A phenylalanine on a strand of the target, the archaeal large ribosomal subunit protein eL20, marked this binding site, with several leucines nearby.

Target sequence: MNMKAYRITGTLPLGAATQKFTQDVAANSIDDAKHIVLSTLGGRHKVNRRQISIESTEEIKPSSSKDPKIIHEFRNEIESSSEEE

Starting minibinder: MRIVIPMPRGRFIIINIEEDPELEPGYVKVIIQYVDKDGMVYFKLELEVDENLPELEEQVRELAIRIAENVEDLMQ

Predicted starting complex, target first:
């Protein structure tokens, strides 16, 4: 298991315009991270995932995220980083 | 501005709409979170939205509800 924290930025449609978004996700790869974002934002019913544009993907240190889900997901790794191994 | 939308099974959507000096003039930061009563955060998203977007609050609410439903589907 090589879970990593990724910061995804891009644009999504809101009304007649597109708006910039940022989301931190935990995933095994950049491709997985993009899939999670598209699935979450695009859904399965009427939303066209093609309307969501991913503009950047960045691997981040989990401790640098302000997203509590990321902090919780990586809590063991954050604790382990204080160990000398 | 803060909006709270109750969802089934004791979960909530929390939306914060606030000014951010690091954004382009005319834009606001919108933060959408989907949480439960125990403090678990299932989803967090930040948006930069044109403050003059017609019916901004209604459109953000609609988006947030759709995302919460998508998150619930993914947990199946």
């Amino acid at each position: 298991m090589n879970m990593k924290a990724y910061r995804i930025t891009g644009t999504l449609p809101l009304g007649a315009a597109t708006q910039k978004f940022t989301q931190d996700v935990a995933a095994n790869s950049i491709d997985d991270a993009k899939h999670i974002v598209l699935s979450t934002l695009g859904g399965r019913h009427k939303v066209n995932r093609r309307q969501i544009s991913i503009e950047s993907t960045e691997e981040i240190k989990p401790s640098s995220s302000k997203d509590p889900k990321i902090i919780h997901e990586f809590r063991n790794e954050i604790e382990s980083s204080s160990e000398e191994e | 501005m803060r909006i709270v939308i109750p969802m089934p099974r004791g979960r909530f959507i929390i939306i914060n709409i606030e000014e951010d000096p690091e954004l382009e003039p005319g834009y606001v930061k919108v933060i959408i979170q989907y949480v439960d009563k125990d403090g678990m955060v299932y989803f967090k998203l930040e948006l930069e939205v044109d403050e003059n977007l017609p019916e901004l609050e209604e459109q953000v609410r609609e988006l947030a509800i759709r995302i919460a439903e998508n998150v619930e589907d993914l947990m199946q």

All structures and binding effects described here were predicted by computation, and none was measured. The binder's fourth strand paired with the target's strand at Lys20 and Thr22, while its helix lay across the target's Leu14 and Leu41. Each candidate was compared with the parent sequence, the best design up to that point.

## Candidate 1

The binder's Leu47, on the pairing strand, rested against the target's Leu12 and Phe21. Under the mutation of leucine 47 to methionine, predicted affinity barely moved, and the parent sequence stayed. Methionine touched the same residues, suggesting that another flexible hydrophobic side chain could fill this space.

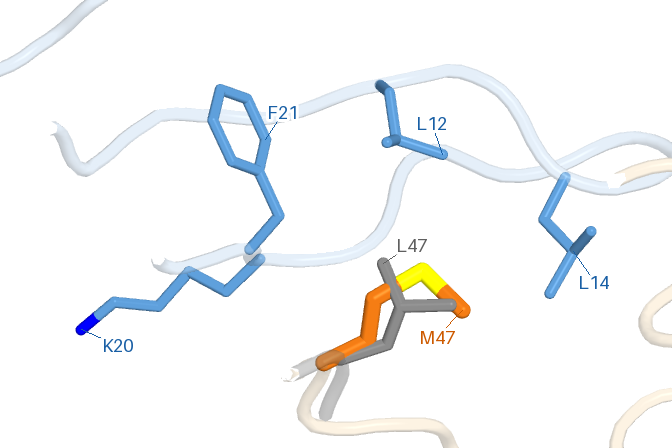
Leucine 47 to methionine near the target's Leu12 and Phe21, with the old side chain gray, the new one orange and target residues blue. The close-ups each come from a single predicted structure, whose polar contacts are dashed; the description keeps to bonds found in a majority of the models.

## Candidate 2

Further along the strand, the binder's Val49 touched the target's Leu14 and Gln19. Given valine 49 to aspartate, the candidate was expected to bind more weakly than the parent sequence. Aspartate hydrogen-bonded to Gln19 but left Leu14, and the binder's Asp50 lost its backbone bond to Gln19. A charged group probably made a poor cover for leucine.

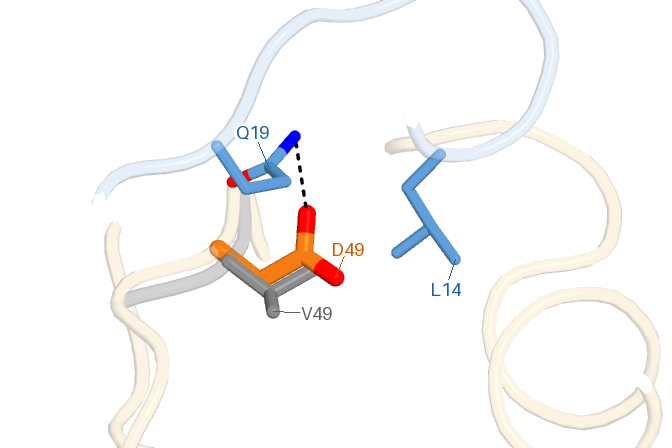
Valine 49 to aspartate, with the target's Leu14 and Gln19.

## Candidate 3

The binder's Leu53 reached the target's Leu14 from a loop. When leucine 53 was changed to asparagine, modelled affinity held, and the parent sequence remained. Asparagine made no lasting target contact, so this outlying leucine apparently contributed little.

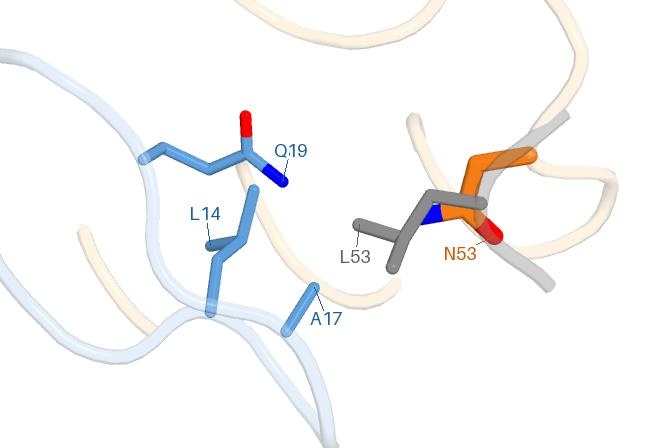
Leucine 53 to asparagine, with the target's Leu14, Ala17 and Gln19.

## Candidate 4

The binder's Glu46 was joined backbone to backbone with the target's Thr22. With glutamate 46 to proline, computed affinity moved downward. Proline only grazed Thr22, and the neighboring binder residues lost several contacts. Lacking an amide hydrogen, it probably interrupted the strand pairing.

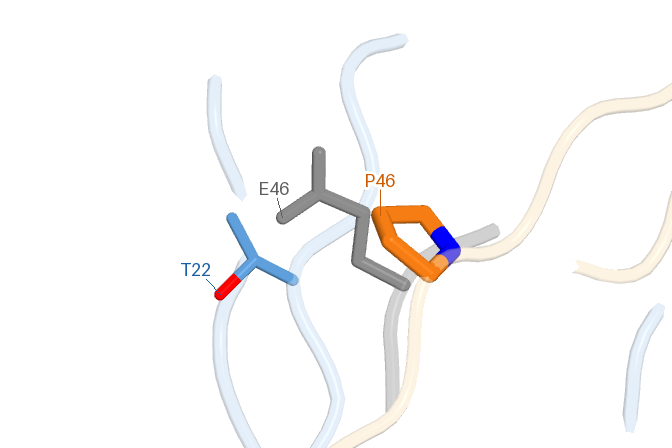
Glutamate 46 to proline, with the target's Thr22.

## Candidate 5

The binder's Glu48 bonded to the target's Lys20 through the backbone and also lay against it. Given glutamate 48 to serine, the candidate was expected to roughly equal the parent sequence, which was retained. Serine kept only the backbone bond, which seemed to be enough.

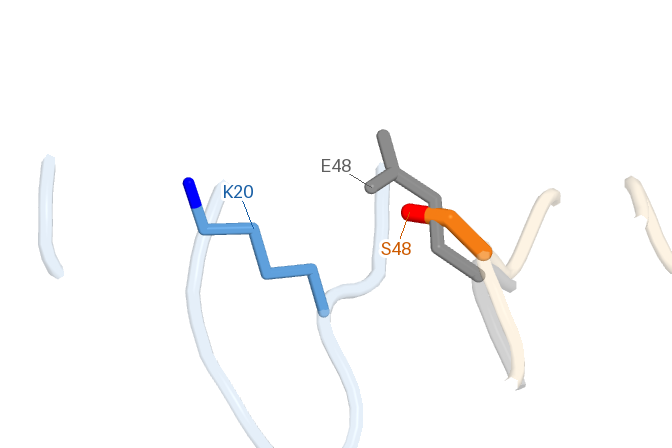
Glutamate 48 to serine, with the target's Lys20.

## Candidate 6

Late in the binder's helix, Leu74 touched the target's Ser39. When leucine 74 became methionine, predicted affinity stayed about level, leaving the parent sequence in place. Methionine preserved the contact, as might be expected of a similar side chain. A new salt bridge from the binder's Asp73 to the target's Arg44 brought no evident gain.

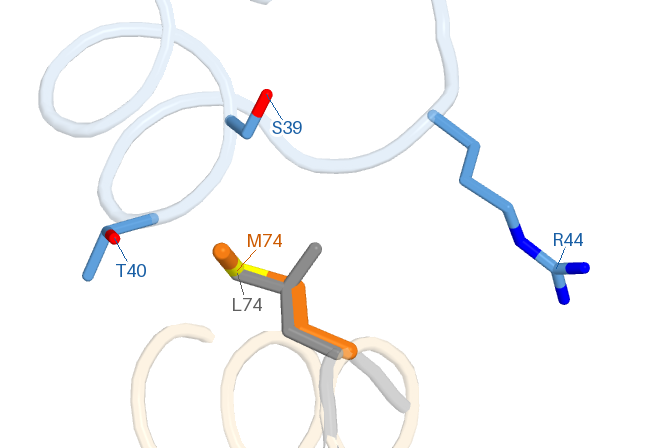
Leucine 74 to methionine, with the target's Ser39, Thr40 and Arg44.

## Candidate 7

On the pairing strand, the binder's Phe43 sat against the target's Gln23, Thr40 and Leu41. Under phenylalanine 43 to asparagine, modelled affinity moved upward, and this candidate became the parent sequence. Asparagine gave up the packing but hydrogen-bonded to Gln23, as did the backbone of the binder's Lys44. The smaller amide may have let the strand settle against this polar spot.

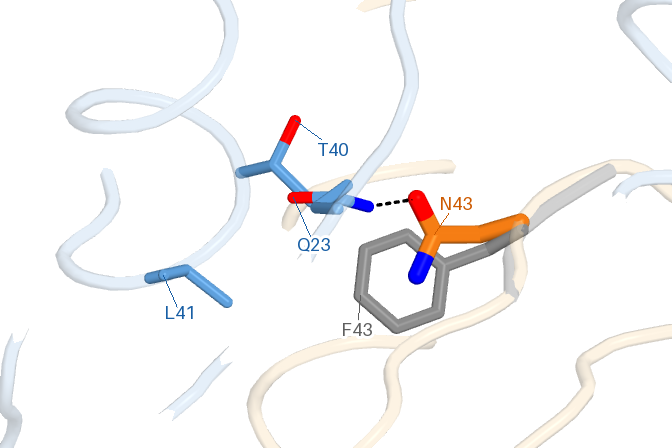
Phenylalanine 43 to asparagine, with the target's Gln23, Thr40 and Leu41.

## Candidate 8

The binder's Tyr42 made a backbone hydrogen bond to the target's Lys69. Given tyrosine 42 to leucine, the candidate was expected to match the parent sequence and did not replace it. The bond persisted, suggesting that the aromatic ring was dispensable.

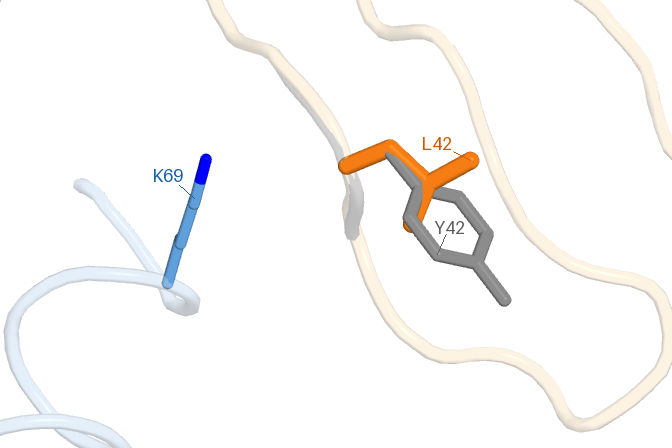
Tyrosine 42 to leucine, with the target's Lys69.

## Candidate 9

The binder's Glu48 still paired with and leaned on the target's Lys20. When glutamate 48 was changed to alanine, computed affinity held, and the parent sequence stood. Like serine, alanine retained just the backbone bond, so the main chain appeared to do the work here.

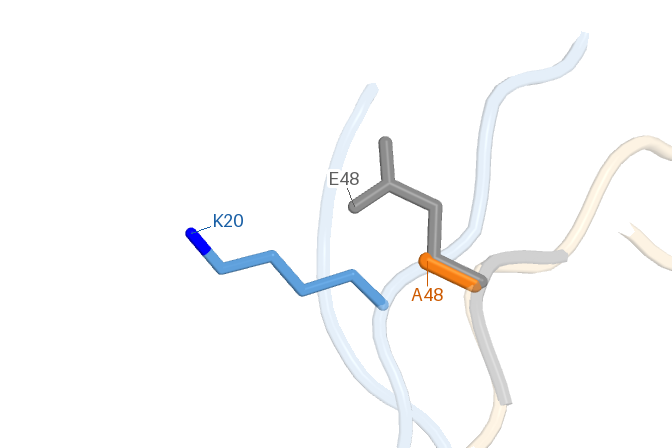
Glutamate 48 to alanine, with the target's Lys20.

## Candidate 10

From the binder's helix, Gln59 touched the target's Leu14 and hydrogen-bonded to the backbone of Gly15. Under glutamine 59 to asparagine, predicted affinity declined. The shorter amide still met Leu14 but missed Gly15, and the binder's Tyr42 lost its bond to the target's Lys69. Reach may have mattered, although candidate 3 had lost the Gly15 bond without penalty.

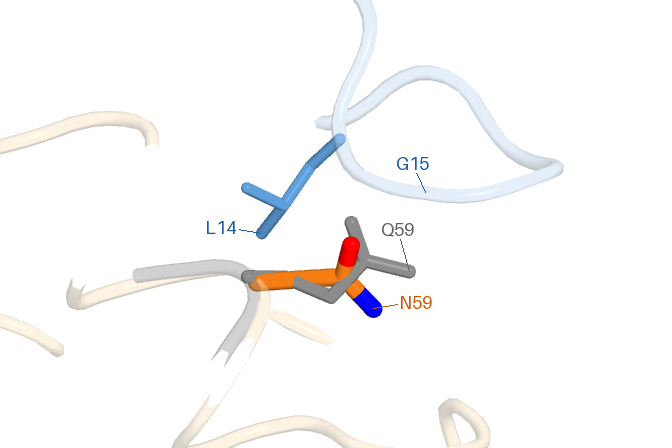
Glutamine 59 to asparagine, with the target's Leu14 and Gly15.

## Candidate 11

Besides its backbone bond to the target's Gln23, the binder's Lys44 bonded to the backbone of Lys66 and touched Asp67 in a target loop. Given lysine 44 to phenylalanine, the candidate was expected to fall far short of the parent sequence. Phenylalanine kept only the Gln23 bond, and the binder's Asn43 lost its own bond to that residue. An uncharged ring seemed ill suited to a loop offering backbone oxygens and an acidic side chain.

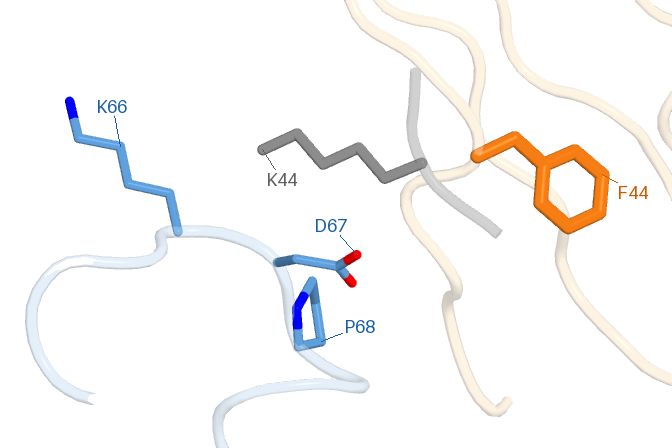
Lysine 44 to phenylalanine, with the target's Lys66, Asp67 and Pro68.

## Candidate 12

The binder's Leu47 still covered the target's Leu12 and Phe21. When leucine 47 became asparagine, predicted affinity fell steeply. The complex could not be modelled reliably, so the new contacts were unknown. Since methionine had been tolerated, the likely cause was a polar amide placed on a hydrophobic patch.

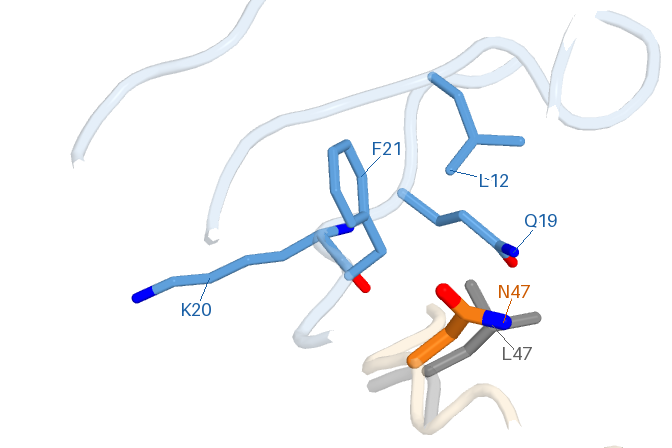
Leucine 47 to asparagine, with the target's Leu12 and Phe21.

## Candidate 13

In the loop before the pairing strand, the binder's Val41 lay on the target's Pro68. Under valine 41 to alanine, computed affinity dropped sharply. Alanine still touched Pro68, but the binder's Tyr42 and Lys44 traded their original hydrogen bonds for other contacts. Valine's bulk may have kept this stretch aligned.

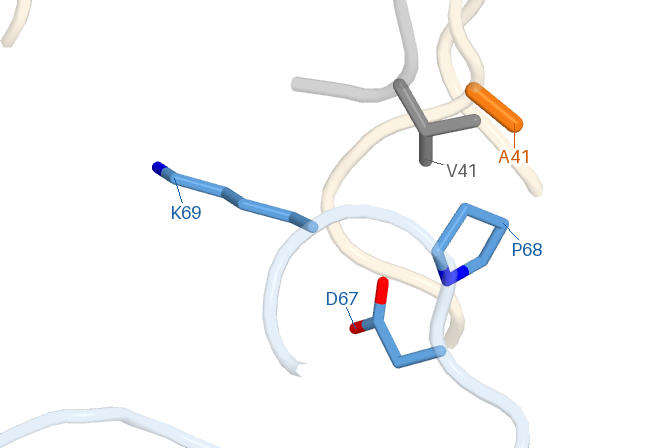
Valine 41 to alanine, with the target's Asp67, Pro68 and Lys69.

## Candidate 14

The binder's Asn43 hydrogen-bonded to the target's Gln23. Given asparagine 43 to histidine, the candidate was expected to bind far more weakly than the parent sequence. Histidine kept that bond and packed against the target's Gln23 and Thr40, but the binder's Tyr42 and Lys44 lost their backbone bonds to the target. Like phenylalanine, this ring may have crowded the strand.

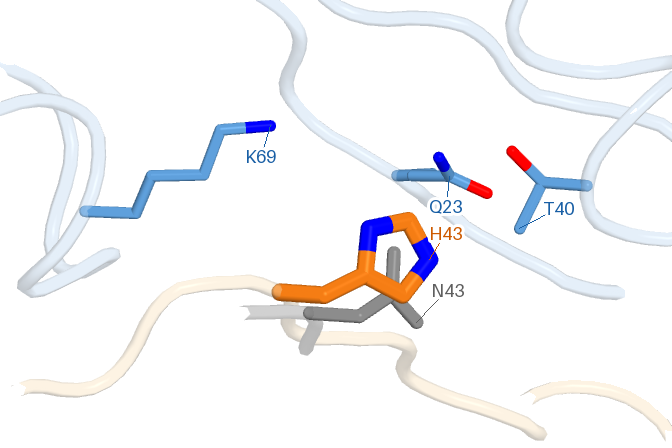
Asparagine 43 to histidine, with the target's Gln23, Thr40 and Lys69.

## Candidate 15

The binder's Leu45 nestled among the target's Phe21, Gln23 and Leu41. When leucine 45 was changed to serine, modelled affinity held, and the parent sequence was kept. Serine exchanged that packing for a hydrogen bond to Gln23, which perhaps made up the difference.

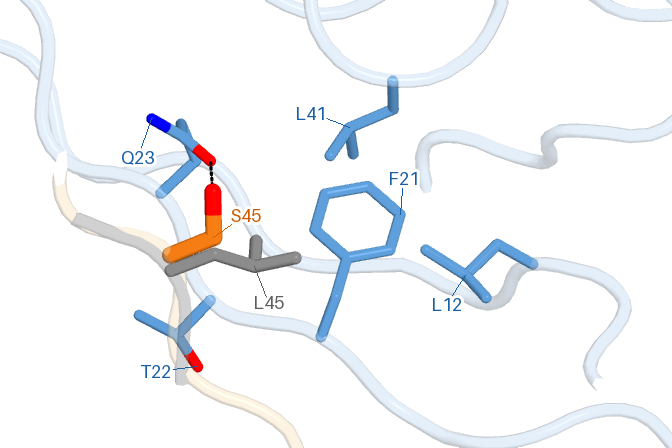
Leucine 45 to serine, with the target's Phe21, Gln23 and Leu41.

## Candidate 16

The binder's Lys44 still engaged the target's Gln23, Lys66 and Asp67. Under lysine 44 to arginine, predicted affinity rose, and the mutation was carried forward. Arginine kept the backbone bond to Gln23 and lay against Lys66 and Asp67, though the hydrogen bond to Lys66 was gone. Its broad, positive tip probably suited the loop, even though the binder's Lys29 now approached the like-charged Lys66.

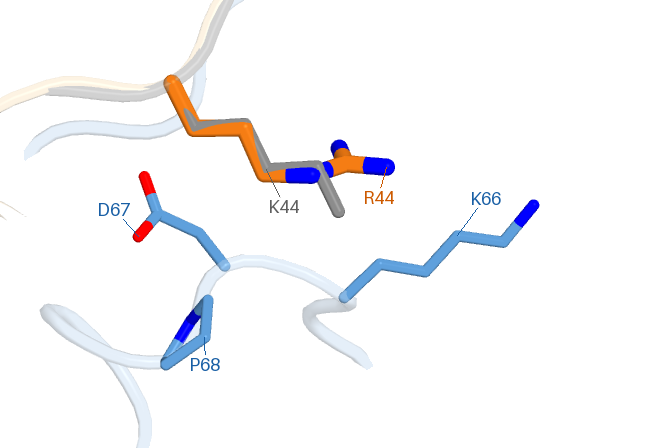
Lysine 44 to arginine, with the target's Lys66, Asp67 and Pro68.

## The resulting design

The best design combined phenylalanine 43 to asparagine with lysine 44 to arginine. It was predicted to bind far better than the starting sequence, with a confidently modelled interface.

Final sequence: MRIVIPMPRGRFIIINIEEDPELEPGYVKVIIQYVDKDGMVYNRLELEVDENLPELEEQVRELAIRIAENVEDLMQ

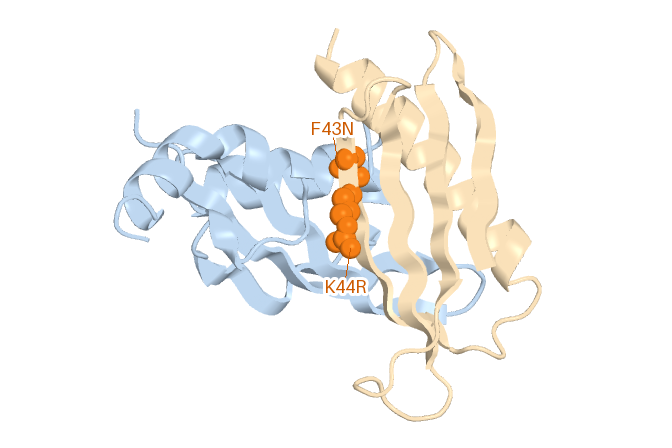
The final complex, with the target pale blue, the binder pale orange and the mutated side chains as orange spheres.

The predictions favored an unbroken binder strand along the target's Lys20 to Gln23, without proline at binder position 46. They favored leucine or methionine at 47 over the target's Leu12 and Phe21, and valine at 49 beside Leu14; the polar replacements tried at these positions weakened modelled binding.

Near the target's Gln23, they preferred the small amide of asparagine at binder position 43 to either ring. Along the target's Lys66 to Pro68, they favored a long positive side chain at 44, arginine most of all, over phenylalanine, and valine over alanine at 41. In the binder's helix, glutamine outperformed the shorter asparagine at 59. Binder positions 42, 45, 48, 53 and 74 tolerated the substitutions tried and appeared to offer the most freedom.